# Substitutions in a minibinder against a bacterial esterase

The target was a bacterial esterase with the sequence: MNIKDFKHTTKIKVRFSDLDAMQHVNNAAYLTYLEEARINYFNTLFNRKKESLDFEAVVGRIEINYLYPIVFGDEVEVYTRISKLGTKSVDVEHIIVVKKGNKLIKAATSLTKLVYYDYKVQTTKVIPEEAKVKIVKFEGLSV

The starting binder had the sequence: MLLHELVIRENWTHPLFGGKPVRREIVVRNYSDGTQRVRVRTNADPEIAALLADDSRRGYREARREADRYR

Predicted structure:
Amino acid sequence: MNIKDFKHTTKIKVRFSDLDAMQHVNNAAYLTYLEEARINYFNTLFNRKKESLDFEAVVGRIEINYLYPIVFGDEVEVYTRISKLGTKSVDVEHIIVVKKGNKLIKAATSLTKLVYYDYKVQTTKVIPEEAKVKIVKFEGLSV
Amino acid sequence: MLLHELVIRENWTHPLFGGKPVRREIVVRNYSDGTQRVRVRTNADPEIAALLADDSRRGYREARREADRYR
Repeated sequence: MNIKDFKHTTKIKVRFSDLDAMQHVNNAAYLTYLEEARINYFNTLFNRKKESLDFEAVVGRIEINYLYPIVFGDEVEVYTRISKLGTKSVDVEHIIVVKKGNKLIKAATSLTKLVYYDYKVQTTKVIPEEAKVKIVKFEGLSV
Repeated sequence: MLLHELVIRENWTHPLFGGKPVRREIVVRNYSDGTQRVRVRTNADPEIAALLADDSRRGYREARREADRYR
């Protein structure tokens, strides 16, 4: 994953409660950072005035690579993009970075598969055309 | 009936583990009767597994919260 391919970033506030006994951010908290970034990304994509978590999708799979420990006080940002658009699913890529002065250090990379879901009939659904158009426009994807 | 399945696959490659790749897979399944089943598999040595144990419990608490949003 190359940071140059990403247009969207989310600043993360590391909390003391995120730390484990080794004074590092607990790896489970990385998943929370990814979630915050996904929410922020889709709010940007679909309209900042929507405050709902109503993305009509469920998380089906998360793959994450822990590359570098995060400590309290680190400046943390999450880069987010959609890298693949399927019929009912999207692949979301993340890079978690730590800023150390002028350097960016990759702390983690992730691939998350979201599947569109209709809660009323409890089954997967095709991505709404409006959502697909906005994704394609924002990311410059070929479909 | 199975409502939702979440697979989390984790890989550690940073130097704190001596360069040996450590992998973990967590599968969370939510059922219509309100039960949740969790399976954890890892290649970690027992000492490394002990260090990761708190992460495992926290990890699928977060996965459970994610799944609960979509119930």

All structures and changes in binding described here were computed by a model, not measured.

Step 1. R65G/Y70Q altered the binder's helix, where R65 had no steady target contact and Y70 lay against target V58 and Y119. The pair compromised predicted affinity and was dropped. Neither new residue held a contact, and binder H4 lost target V58. Glycine may have weakened the helix, but the two effects were not separated.

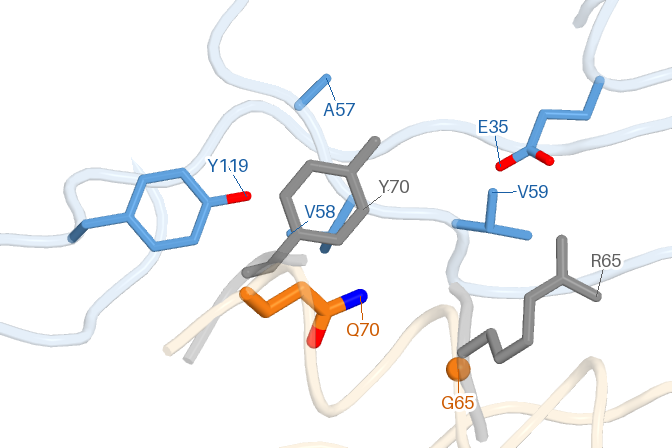
R65G/Y70Q near target E35, V58 and Y119, with old side chains gray, new ones orange and target residues blue. Here and below, any dashes link polar atoms that lie close in one sampled model; the text goes by what most predictions agree on, which may be fewer bonds.

Step 2. Consider L6Y, which replaced a leucine in the binder's first strand that touched target V59. It tended to worsen predicted binding and was rejected. Tyrosine reached target V59 and I62, while binder I8 lost I62, suggesting that the larger ring displaced a neighbor.

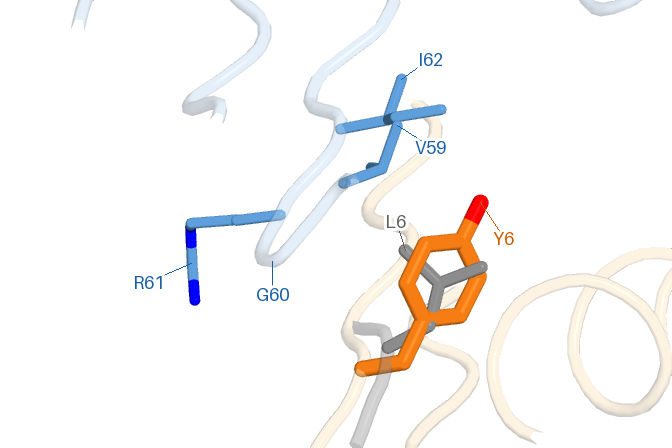
L6Y beside target V59 through I62.

Step 3. H14W changed a binder loop histidine that only grazed target Y66, L67, Y68 and P69. The outcome was a more stable modelled complex, and W14 was kept. Tryptophan packed against these residues and target N27, while binder R58 gained target A28. The broad indole probably covered surface that histidine could scarcely reach.

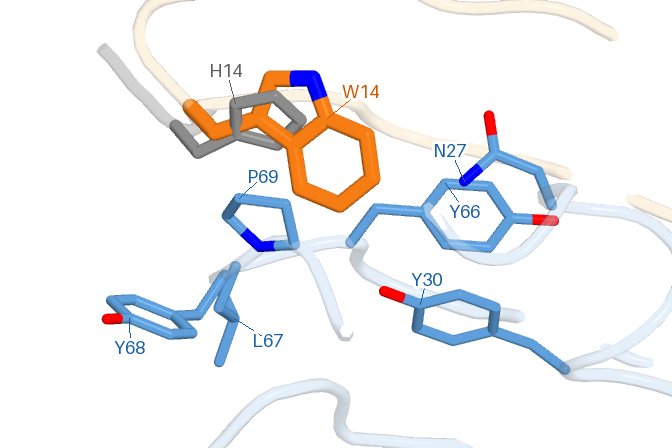
H14W with target N27 and Y66 through P69.

Step 4. E10P/Y70Q replaced strand residue E10, which touched target I64 and hydrogen-bonded to target Y66, and the tyrosine against target V58 and Y119. The variant was predicted to bind far less strongly and was discarded. No reliable bound arrangement emerged. Proline lacks a backbone amide hydrogen and may have distorted the strand that paired with the target, although Y70Q could have contributed.

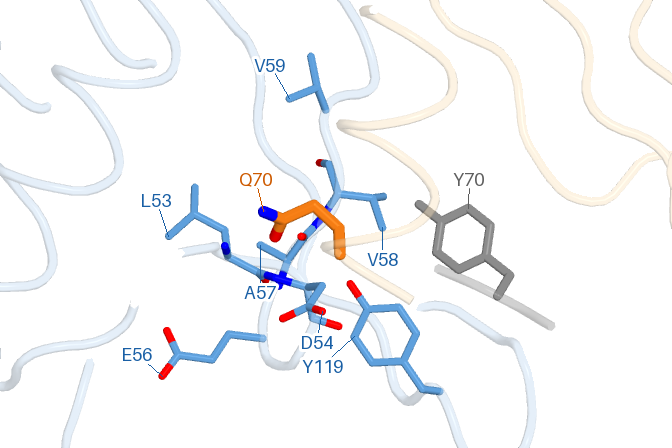
Y70Q, overlaid on the earlier pose, near target V58, V59 and Y119.

Step 5. E10V/Y70V put valine at the same two sites, facing target I64 and Y66, and target V58 and Y119, respectively. In the model it performed on par with the best design so far and was not adopted. V10 kept the packing without the hydrogen bond, and V70 touched target V58 and Y117. Valine suits strands, and that hydrogen bond appeared dispensable.

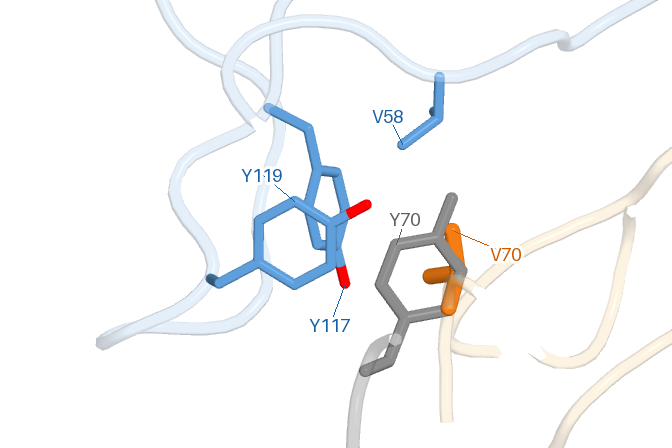
Y70V with target V58, Y117 and Y119.

Step 6. R58I replaced a helix arginine resting against target A28. The substitution severely compromised predicted affinity, so arginine stayed. The variant could not be placed confidently on the target, leaving no contacts to explain so large a loss.

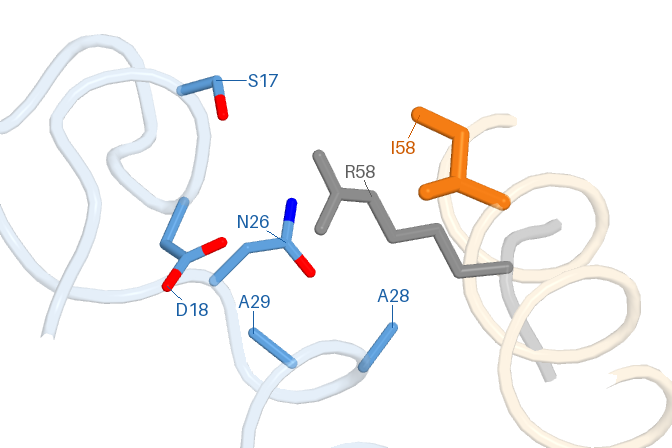
R58I, overlaid on the earlier pose, near target S17, N26 and A28.

Step 7. Consider D55N, at a helix aspartate that hydrogen-bonded to target N26 but sat near the like charge of target D20. It tended to leave predicted binding alone and was not retained. Asparagine bonded to target N26 and N27, while binder E10 took over from W12 in bonding to N27. Such rearrangements may have offset any relief of repulsion.

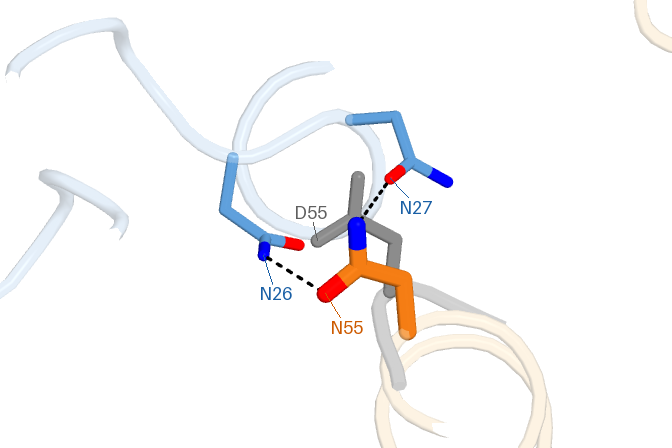
D55N beside target N26 and N27.

Step 8. E62K reversed the charge of a helix residue that hydrogen-bonded to target T32. The computed outcome was essentially unchanged stability, and glutamate remained. Lysine packed against T32 instead, apparently an even exchange.

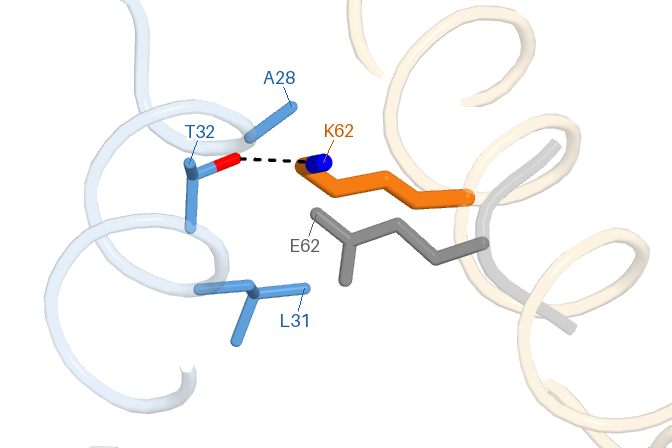
E62K with target A28, L31 and T32.

Step 9. L16E/G59Q changed a loop leucine without lasting target contact and a helix glycine that brushed target A28. The variant was predicted to bind more strongly, and both substitutions were carried forward. Q59 packed against A28 and hydrogen-bonded to target Y66 and the backbone of target N27, whereas E16 only skimmed target H24 and P69. Glutamine plausibly filled a gap, though its effect was not isolated.

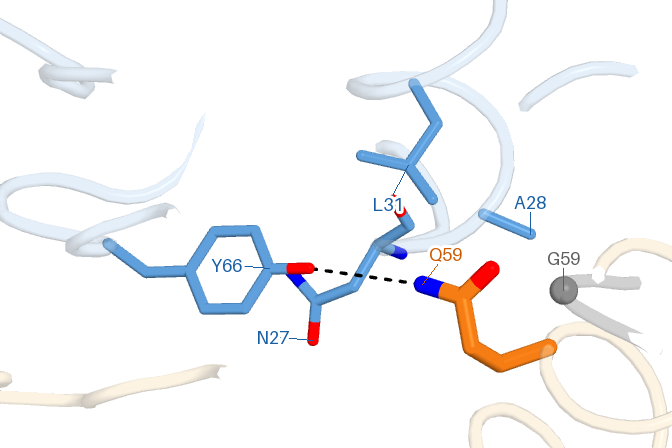
G59Q among target N27, A28, L31 and Y66.

Step 10. F17L/E62K changed a loop phenylalanine with no persistent target contact and the glutamate now touching target A28. In the model it performed worse than the best design so far and was dropped. K62 formed a salt bridge with target E35, and L17 made no steady contact. These contacts did not explain the loss; phenylalanine may have supported the binder's own loop.

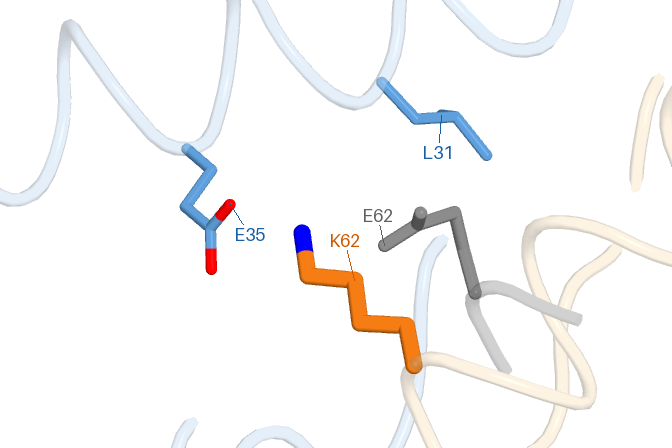
E62K near target L31 and E35, with the old binder overlaid on the new pose.

Step 11. D55N/E66I removed two helix carboxylates: D55 touched target N26 and N27 close to target D20, and E66 lay near target E35. The outcome was a more stable modelled complex, and both were kept. N55 hydrogen-bonded to N27, I66 packed against target L31, and binder R65 gained a salt bridge with E35. Reduced repulsion and added hydrophobic contact probably helped. D55N alone had been neutral, which pointed toward E66I, although the background had since changed.

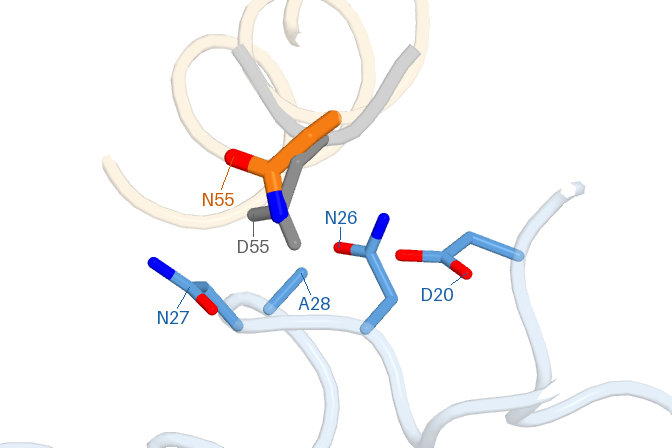
D55N with target D20, N26, N27 and A28.

Step 12. Consider R58T/Y70I, where R58 had touched target N26 and bonded to the backbone of target S17 and L19, and Y70 had covered target V58, V59 and Y119. The pair tended to leave predicted binding alone and was not adopted. T58 packed against target N26 and A28, while I70 held no contact. Neither original side chain appeared essential here.

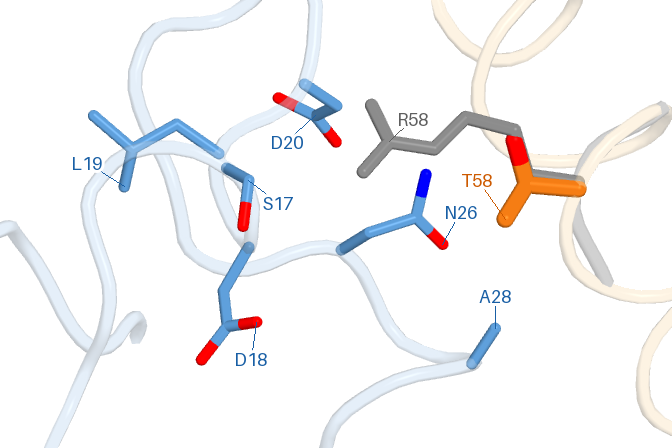
R58T near target S17, L19, N26 and A28.

Step 13. N55H replaced the asparagine that hydrogen-bonded to target N27. The predicted outcome was a less stable complex, so asparagine stayed. Histidine bonded to target D20 and touched target N26, while binder I8 and Q59 lost target L31. The ring seemed to trade a well-placed bond for less useful contacts.

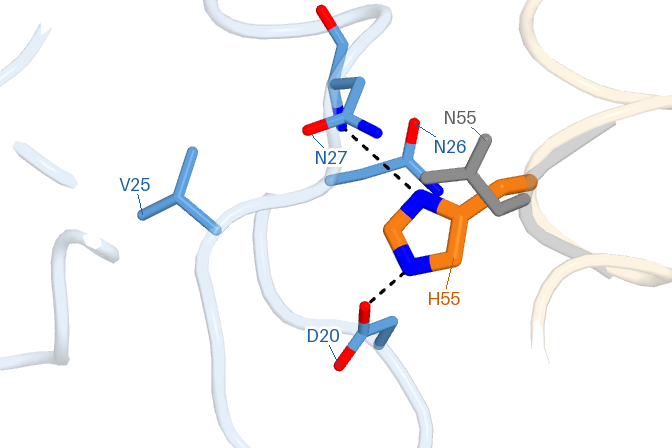
N55H with target D20, N26 and N27.

Step 14. N11G/Q59R changed strand residue N11, which hydrogen-bonded to target N65, and Q59, which touched target A28 and L31 and bonded to target Y66. The variant was expected to bind far less strongly and was rejected. G11 kept the backbone pairing with target I64 and Y66 but lost N65, R59 retained only A28, and binder N55 lost its bond to target N27. A more flexible strand and missing polar contacts could both have contributed.

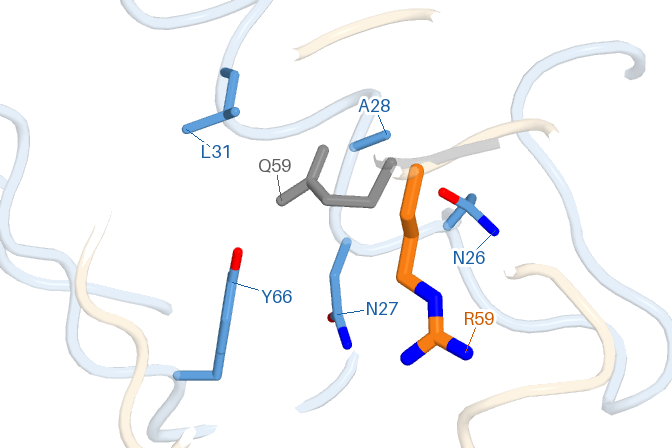
Q59R among target N27, A28, L31 and Y66.

Step 15. N55Q/Q59L altered the amides that bonded to target N27 and Y66, respectively. In the model it performed worse than the best design so far and was set aside. Q55 made a backbone hydrogen bond with target N26, and L59 packed against target N27, A28 and L31. Packing apparently could not replace the original hydrogen bonds, and binder W12 also lost its bond to N27.

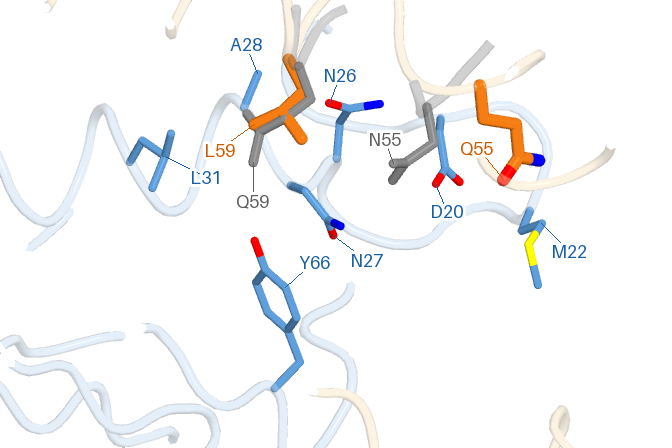
N55Q/Q59L near target N26, N27, A28, L31 and Y66.

Step 16. E16D/E62K changed E16, which grazed target H24, and E62, which touched target A28 and L31 and bonded to target T32. The pair boosted predicted affinity and was kept. K62 preserved the glutamate's contacts and added a salt bridge with target E35. D16 had no steady contact, but in the same loop W14 gained target H24 and T13 gained target L67. Charge pairing and loop adjustment may both have helped, since E62K had brought no gain in earlier settings.

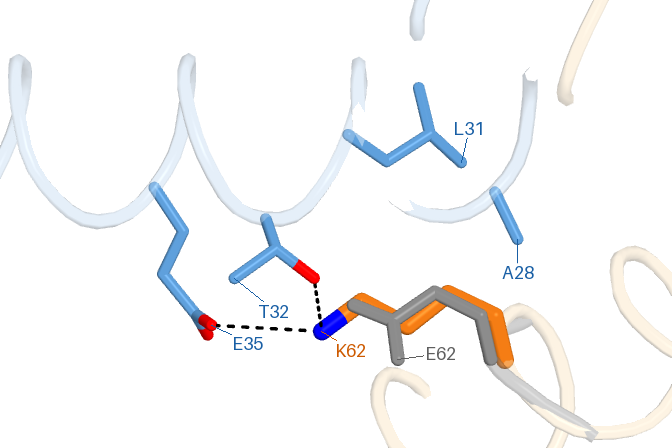
E62K with target A28, L31, T32 and E35.

Step 17. N55D/Q59S again replaced the amides bonded to target N27 and Y66. This combination tended to worsen predicted binding and was dropped. D55 bonded to the backbone of N27, while S59 scarcely reached target N27 and A28. Serine was probably too short to reach Y66, and aspartate returned a negative charge to an acidic neighborhood.

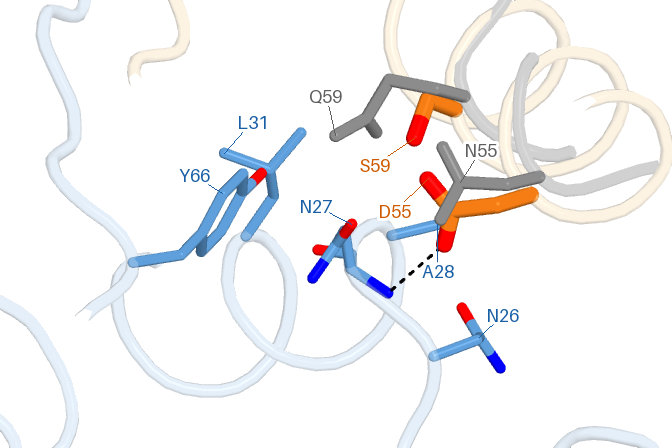
N55D/Q59S near target N27, A28, L31 and Y66.

Step 18. W14V/N55T replaced the tryptophan lying against target H24, L67, Y68 and P69, and the asparagine bonded to target N27. The computed outcome was a greatly destabilized complex, and neither substitution was kept. V14 only brushed target Y66 and L67, T55 touched target D20, and binder W12 lost its bond to N27. Losing the indole probably mattered, given step 3, but threonine may have shared the cost.

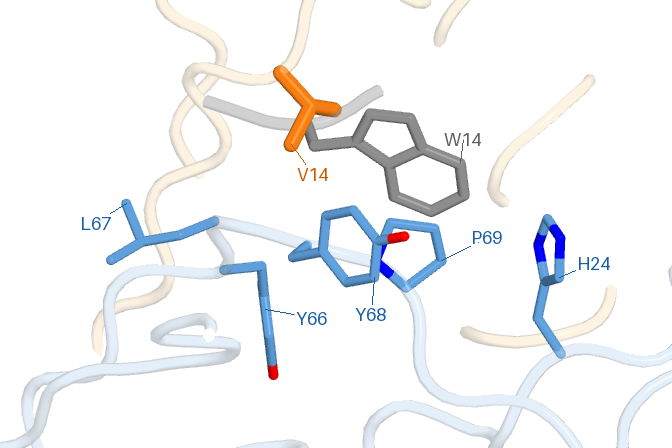
W14V with target H24 and Y66 through P69.

The best design overall carried H14W/L16D/D55N/G59Q/E62K/E66I and was predicted to bind far better than the start, with a confidently modelled interface. Its sequence was: MLLHELVIRENWTWPDFGGKPVRREIVVRNYSDGTQRVRVRTNADPEIAALLADNSRRQYRKARRIADRYR

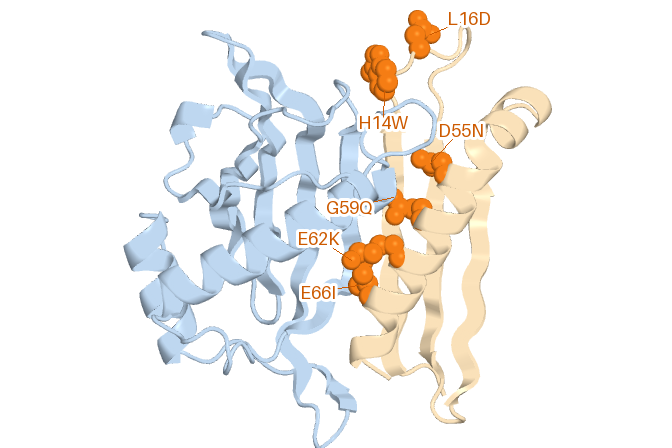
The final complex, with the target pale blue, the binder pale orange and side chains that differ from the start as orange spheres.

For this target, the predictions favored a binder whose residues 7, 9, 11 and 13 paired backbone to backbone with the target strand from G60 to Y66, followed by a large aromatic at position 14 against target L67 through P69. On the binder's helix, they favored asparagine at 55 for target N27, glutamine at 59 for target A28 and Y66, and a hydrophobic residue at 66 for target L31. In that setting, lysine at 62 joined binder R69 in pairing with target E35. Binder positions 10, 58 and 70 accepted some replacements but not others.

The predictions disfavored tyrosine at binder position 6, histidine at 55 and isoleucine at 58. Combined substitutions also argued, less directly, against proline or glycine in the pairing strand, small side chains at 14 or 59, and acidic residues facing target D20 and E35.